Side-chain swaps in a nanobody against a bacterial glyoxalase-family protein

The nanobody covers a surface of strands and flanking loops on its target, a bacterial glyoxalase/bleomycin resistance protein/dioxygenase. The strands offer aromatic and aliphatic side chains, while the loops offer prolines, polar groups and exposed backbone. Nothing here is measured: every structure and every effect on binding is a prediction.

Target sequence: MGSPFTTSGALSWHELTSNHCEDSITFYGEVFGWEFKTIHLGHGPYHIIENQGVAIGGITPNPCPKQTSHWTGYITVEDVDSVAIKAKSLGGELLYGPEDIPRVGRFCWIKDPQGAIIAAISYLKSAVDDDNKTV

Starting nanobody: QVQLQESGGGLVQPGGSLRLSCIASGRTSGIRFNGWFRQVPGKERTFVSGIDWFIDEIYYVNSVKGRFTISRDRAKNTVYLQMNSLKPEDTAVYYCAAVGPLFSGRYWGQGTQVTVSS

The predicted pose of the binder on its target:
């Protein structure tokens, strides 16, 4: 069984946009036994979620206090551009990208025809070899 | 990197209007959220209005609903806050913010003073 970062169709990254990141860290640390490592991106922190030493997602502050905290999933794909085209042809909407993330890979965000949001991402080989923890 | 610059602040009488602008430069693609916050001396920045471009949702703090309107001109990389029916309690430094998706940071402008004379 391959890594979720290289397995097409796998959920590989889960991002929580949280109204209270420290409370979320405490909650999910207690509920699931997750560990957290904070890195600094641009002008703010990003809390990487680790499960048994493997990075599985992140927690980022919600910029809008009126918006409910929420999770966004990232699906590993081989070719983000092809997925974006197919999603649009099936009634989906591109909310972002496809666009490169330096040192990580390429991704897009899709709204499906029912209004749900999911992301597609392809990882650079160097990012996968480093367990995709670095930004 | 994204750099934000606000303009449009000033002194206005109660009941008056101002239009704030926030021009974004640098890597402006991929901005998910644009927002306006305000700060009174000695207090923390508080949310005024924002728009999440991914879900097409616009938010206002209750005290400004019906008076303020947030909008964007994508061609000019500019976000606006139209402020009508201004009250003395709207006096503050107004900051624009931009936030991107996945691994993006948060960016703030330098602020622009709005003073509603009383």
């Amino acid at each position: 069984m391959g890594s979720p970062f290289t397995t097409s169709g796998a959920l590989s990254w889960h991002e929580l946009t949280s109204n209270h990141c420290e409370d979320s860290i405490t909650f999910y640390g207690e509920v699931f036994g997750w560990e957290f490592k904070t890195i600094h991106l641009g002008h703010g922190p990003y809390h990487i979620i680790e499960n048994q030493g493997v990075a599985i997602g992140g927690i980022t502050p919600n910029p809008c206090p009126k918006q409910t905290s929420h999770w966004t999933g990232y699906i590993t794909v081989e070719d983000v551009d092809s997925v974006a085209i197919k999603a649009k042809s099936l009634g989906g909407e591109l909310l972002y990208g496809p666009e490169d993330i330096p040192r990580v890979g390429r991704f897009c965000w899709i709204k499906d025809p029912q209004g749900a949001i999911i992301a597609a991402i392809s990882y650079l080989k160097s990012a996968v070899d480093d367990d995709n923890k670095t930004v | 990197q994204v750099q934000l610059q606000e303009s449009g602040g000033g002194l206005v009488q109660p009941g008056g209007s101002l239009r704030l602008s926030c021009i974004a430069s640098g890597r402006t693609s991929g901005i998910r959220f644009n927002g306006w916050f305000r700060q009174v001396p000695g207090k923390e920045r508080t949310f005024v209005s924002g728009i999440d471009w991914f879900i097409d949702e616009i938010y206002y703090v209750n005290s400004v609903k019906g008076r303020f309107t947030i909008s964007r001109d994508r061609a000019k990389n500019t976000v606006y806050l139209q402020m009508n029916s201004l009250k003395p309690e709207d006096t503050a430094v107004y900051y624009c913010a931009a936030v991107g998706p996945l691994f993006s940071g948060r960016y703030w402008g330098q602020g622009t003073q709005v003073t509603v004379s009383s």

Numbering is sequential along each chain, and residues belong to the nanobody unless marked as the target's. Each variant is built on the working design, the best one so far.

1. Problem: What does F33I do in CDR1? Solution: It scores far below the starting design, which stays. F33 rests against target P63 and C64, whereas the variant cannot be placed on the target with confidence. A branched side chain may be a poor substitute for a flat ring against proline.

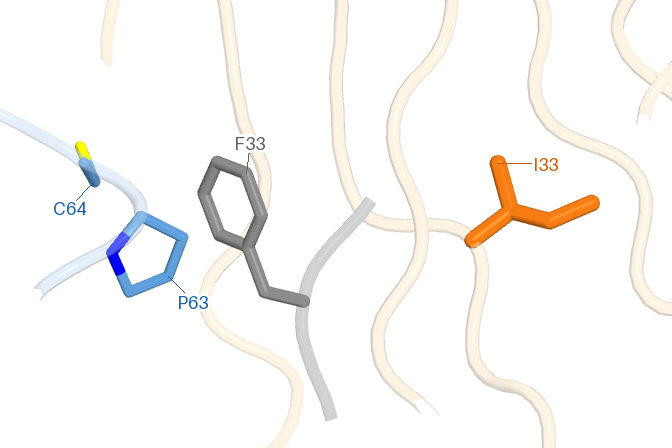
F33I, laid onto the earlier pose beside target P63 and C64, with the old side chain gray, the new one orange and target residues blue. The close-ups each come from a single predicted structure, whose polar contacts are dashed; the text follows the consensus of the predictions, so the two can differ.

2. Problem: How does G30F in CDR1 fare? Solution: Computed binding goes up sharply, and this becomes the working design. G30 only grazes target Y96, but the new ring lies against target E99, D100, I101 and P102. That added packing probably drives the gain in this setting. Elsewhere, R106 and W108 gain hydrogen bonds to target L41 and H43, while S29 loses its bond to target E99.

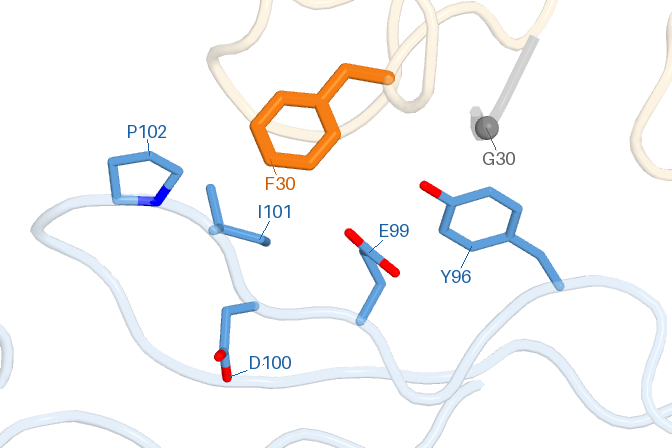
G30F with target Y96 and E99 through P102.

3. Problem: What follows from P101V+R106T in CDR3? Solution: The variant scores above the working design, and both swaps carry forward. V101 keeps proline's contact with target F107 and adds target W109. T106 gives up arginine's contacts with target G44 and P61 but retains the backbone hydrogen bonds to target L41 and H43, which need no long side chain. Either swap could be responsible.

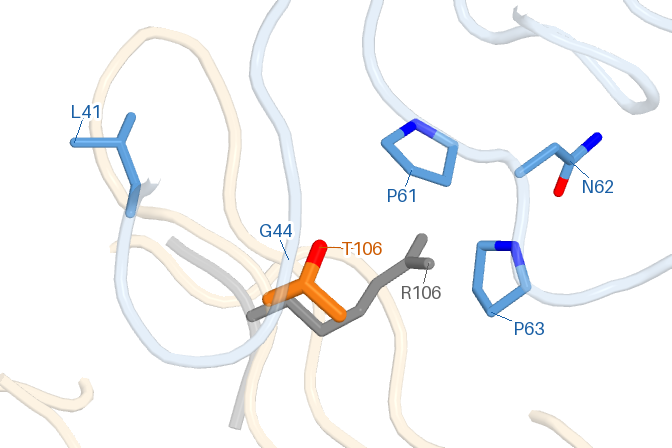
R106T with target L41, G44 and P61 through P63.

4. Problem: How does Y107D in CDR3 compare? Solution: It scores far below the working design. Y107 lies against target G42, while aspartate merely brushes target H43, and F30 also loses much of its packing. A broad ring probably covers the exposed glycine backbone better than a small charged group can.

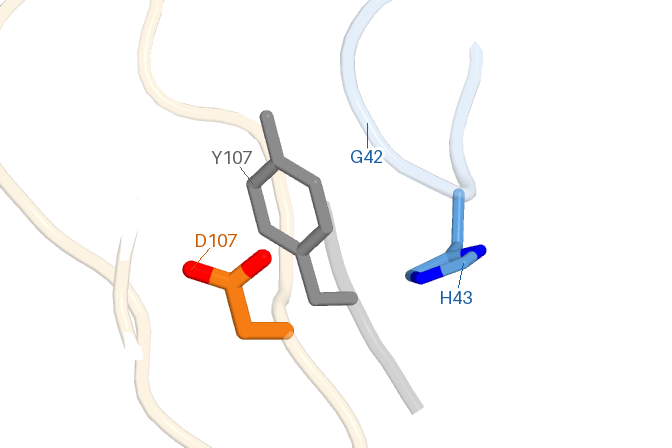
Y107D with target G42 and H43.

5. Problem: What happens with N34L+F103G, in CDR1 and CDR3? Solution: Computed binding stays about level, and neither swap is kept. Position 34 has no stable target contact in either form. G103 trades the ring's packing on target W13, I39, L41, Y46 and I48 for a backbone hydrogen bond to target E15. Despite its many neighbours, the ring appears dispensable.

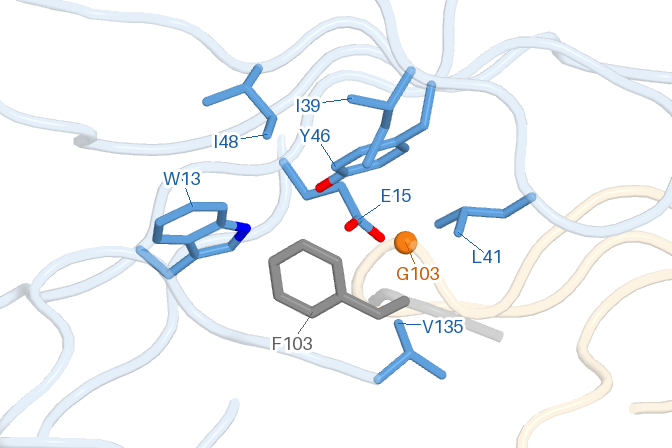
F103G with target W13, E15, I39, L41, Y46 and I48.

6. Problem: What comes of R32Y+I55S+Y59P, across CDR1 and CDR2? Solution: Computed binding goes down steeply, and no reliable pose emerges. In the working design, R32 hydrogen-bonds to target H70 and leans on target W109, I55 makes only glancing contact, and Y59 lies along target C64, K66 and Q67. Proline removes that ring and may distort the backbone, but the swaps cannot be judged separately.

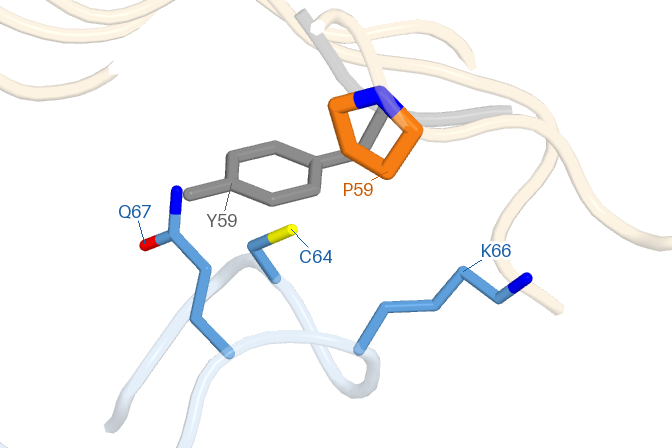
Y59P with target C64, K66 and Q67.

7. Problem: Where does F33A+F103P+T106Y, in CDR1 and CDR3, land? Solution: It scores far below the working design. A33 loses the packing on target T17, P63 and Q67, and P103 retains only target L41. Y106 adds contacts with target G44, P61 and P63, yet these evidently do not compensate. Losing the F33 ring is a plausible cause, given F33I.

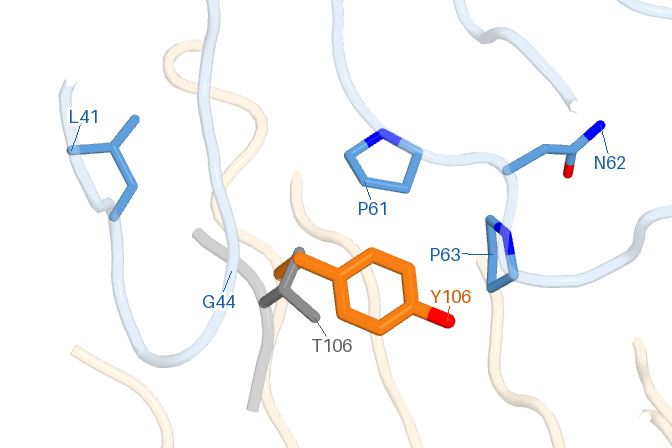
T106Y with target L41, G44 and P61 through P63.

8. Problem: What is the effect of L102N+F103L in CDR3? Solution: Computed binding goes down a long way, and the pose shifts. L102 sits against target Y74 and F107, with a backbone hydrogen bond to target E15, whereas N102 just skims target T60. L103 moves over to target T17, T60 and P63. Since variant 5 tolerates losing F103, the likelier cause is a polar amide at the hydrophobic site of 102, though it is not tested alone.

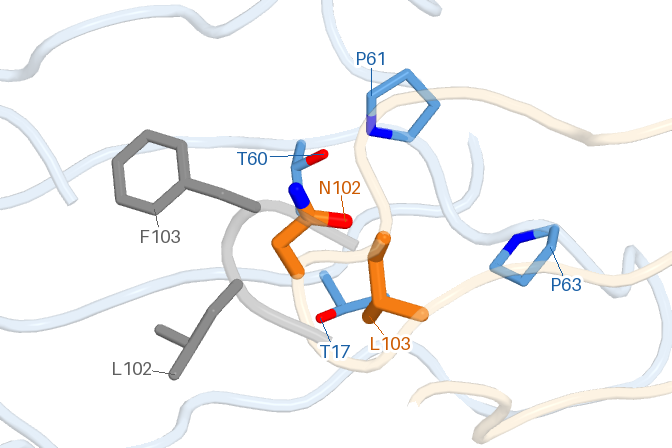
L102N+F103L, with the old binder laid onto the new pose, beside target T17, T60, P61 and P63.

9. Problem: How does S29T+F54L, in CDR1 and CDR2, perform? Solution: The pair scores far below the working design. T29 exchanges a hydrogen bond to target E99 for a backbone bond to target Y96. L54 keeps target W109 but slips from target Y96 to L95, and both F30 and F33 lose contacts. These target aromatics may prefer a ring at 54, although T29 could share the blame.

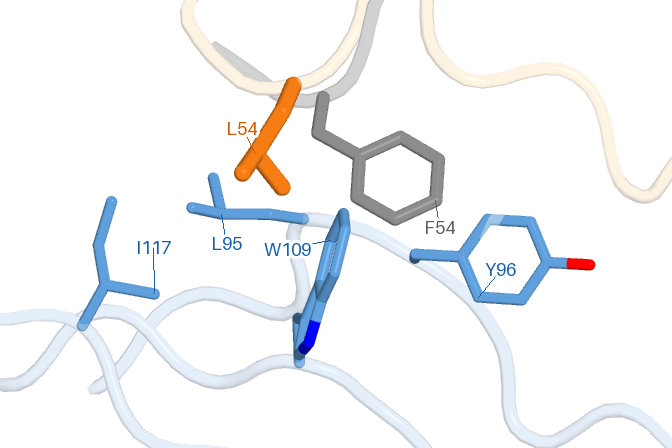
F54L with target L95, Y96, W109 and I117.

10. Problem: What does S29D change in CDR1? Solution: It scores about the same, so serine stays. A backbone hydrogen bond to target Y96 replaces the bond to target E99, whose negative charge now lies near the aspartate's. V101 and L102 each lose some packing. The contacts do not explain why these changes cost so little.

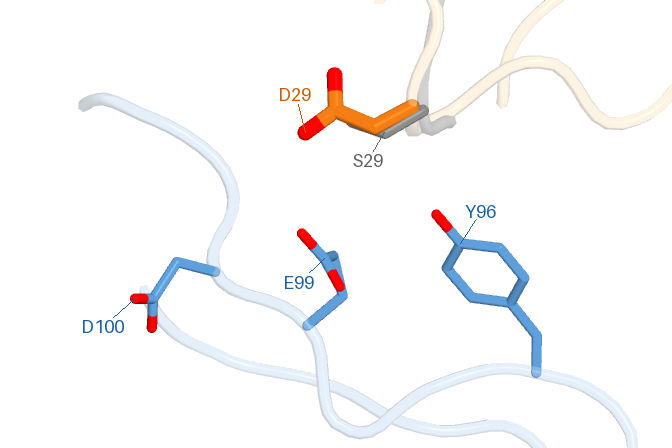
S29D with target Y96, E99 and D100.

11. Problem: What results from F33L+D52E+V101F, one swap in each CDR? Solution: Computed binding goes down heavily. L33 keeps only target P63, while E52 preserves the hydrogen bond to target Q67. F101 adds contacts with target Y74 and Y96, but F30 comes away from target E99, D100 and I101. Extra bulk at 101 may displace CDR1, and the missing ring at 33 is again suspect.

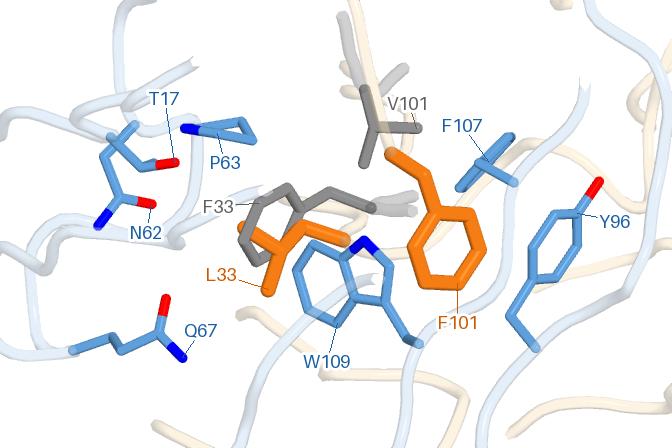
F33L+V101F with target T17, P63, Q67, Y96, F107 and W109.

12. Problem: How does Y107N in CDR3 fare? Solution: It scores far below the working design. Asparagine leaves target G42 and scarcely reaches target H43, and neighbouring T106 loses its backbone bond to target L41. A neutral residue thus fares as aspartate does, which points to the lost ring more than to charge.

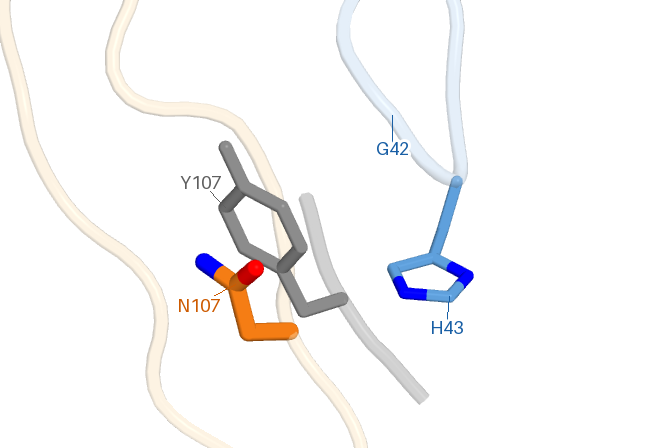
Y107N with target G42 and H43.

13. Problem: What does S29E do in CDR1? Solution: Computed binding is essentially unchanged, and the swap is not kept. E29 makes a backbone hydrogen bond to target Y96 and touches target E99 despite their like charges. Together with S29D, this suggests that serine's own hydrogen bond matters little.

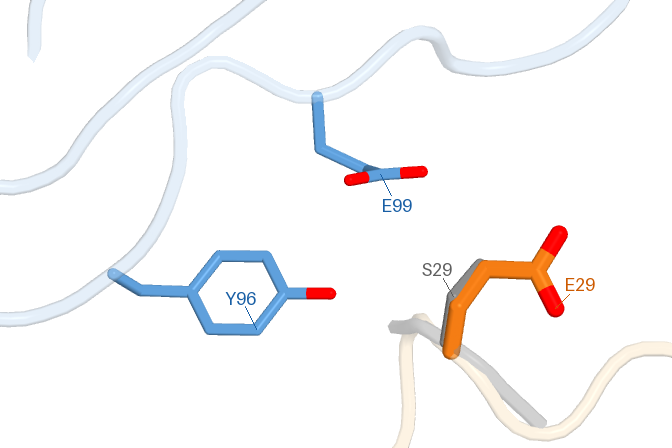
S29E with target Y96 and E99.

14. Problem: How does F33M+Y59D, in CDR1 and CDR2, compare? Solution: This variant scores far below the working design. M33 holds target P63 but loses target T17 and Q67. D59 touches only target K66, giving up target C64 and the hydrogen bond to target Q67. Both swaps strip a ring from the same target loop, and an acid near lysine apparently cannot make up for that.

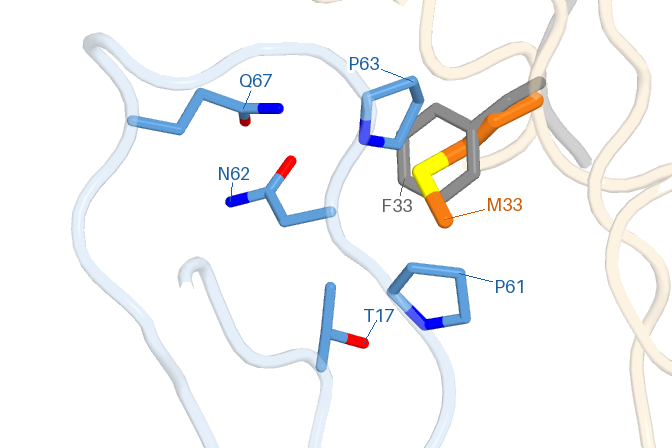
F33M with target T17, P61 through P63, and Q67.

15. Problem: What happens with R32V+Y59D, in CDR1 and CDR2? Solution: Computed binding goes down sharply, leaving the nanobody's placement uncertain. Valine cannot supply arginine's hydrogen bond to target H70, and aspartate lacks the ring that covers target C64, K66 and Q67. Either loss may matter.

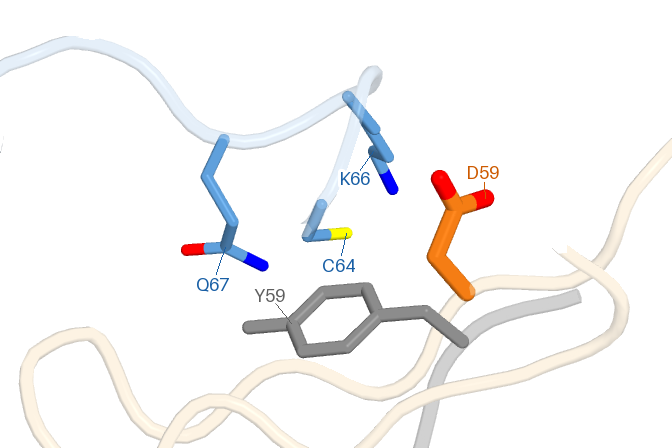
Y59D with target C64, K66 and Q67.

16. Problem: What comes of F30G+F103G+S104I, in CDR1 and CDR3? Solution: It scores above the working design and replaces it. G30 gives up the ring's packing but now forms backbone hydrogen bonds to target Y96 and E99. G103 makes only light contact, while I104 reaches target I101, where serine had no steady partner. Isoleucine may take over hydrophobic surface that F30 covered, letting the CDR1 backbone settle closer, but no swap can be credited alone.

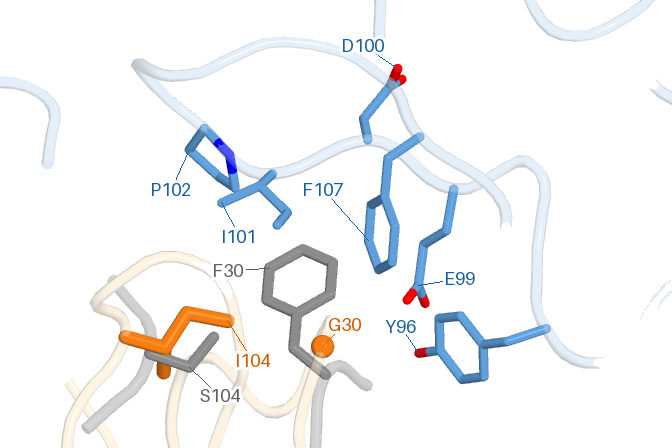
F30G+S104I with target Y96, E99 through P102, and F107.

17. Problem: What is the effect of G30N+Y59W, in CDR1 and CDR2? Solution: Computed binding goes down, and the working design stands. N30 hydrogen-bonds to target Y96 and D100 and touches target F107, but loses the backbone bond to target E99. W59 covers the same loop as tyrosine without the hydrogen bond to target Q67. These lost bonds, or reduced packing by F54 and L102, may explain the drop.

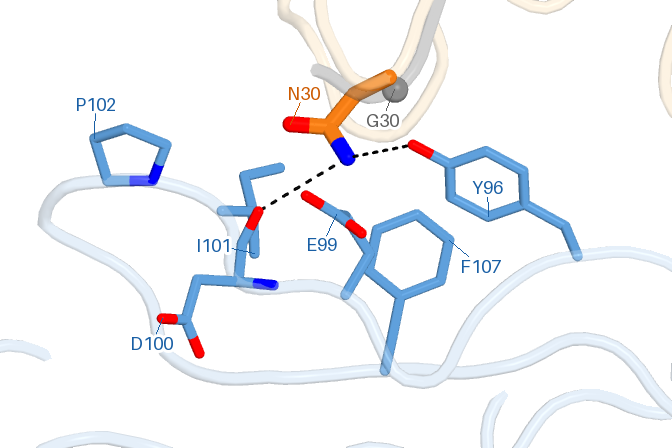
G30N with target Y96, E99 through P102, and F107.

The best design overall is variant 16, which scores far above the start and has a confidently predicted interface. Its net swaps are P101V+F103G+S104I+R106T, since position 30 returns to glycine.

Final nanobody: QVQLQESGGGLVQPGGSLRLSCIASGRTSGIRFNGWFRQVPGKERTFVSGIDWFIDEIYYVNSVKGRFTISRDRAKNTVYLQMNSLKPEDTAVYYCAAVGVLGIGTYWGQGTQVTVSS

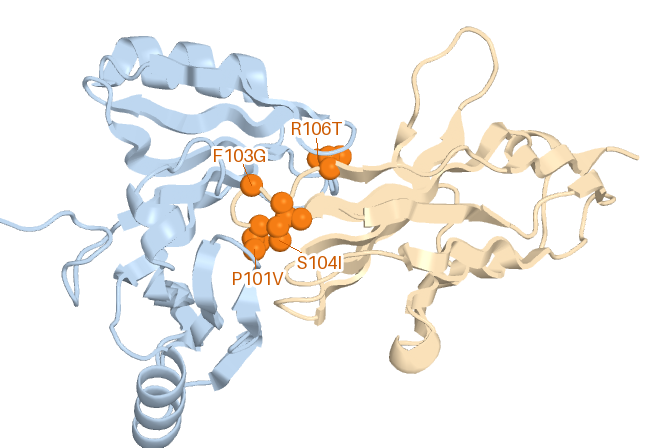
The final complex, with the target pale blue, the nanobody pale orange and side chains that differ from the start as orange spheres.

The predictions favor a binder that holds two target loops with aromatic rings: F33 and Y59 against target P63 through Q67, supported by framework F47, and Y107 against target G42. Single swaps support this at 33 and 107, while the case for Y59 rests on combined swaps. Hydrogen bonds accompany the rings, from D52 and Y59 to target Q67, from R32 to target T17 and H70, and from the T106 backbone to target L41 and H43.

On the strands, the predictions favor F54 against target Y96, F107 and W109, with aliphatic V101, L102 and I104 on the patch around target I101 and F107. Position 30 can use phenylalanine for packing or, alongside G103 and I104, glycine for backbone hydrogen bonds. Position 29 tolerates acids, and 103 needs no ring. The clearest things to avoid are non-aromatic residues at 33 and small polar ones at 107. Replacing R32, F54, Y59 or L102 also accompanies lower computed binding, though always in combination with other swaps.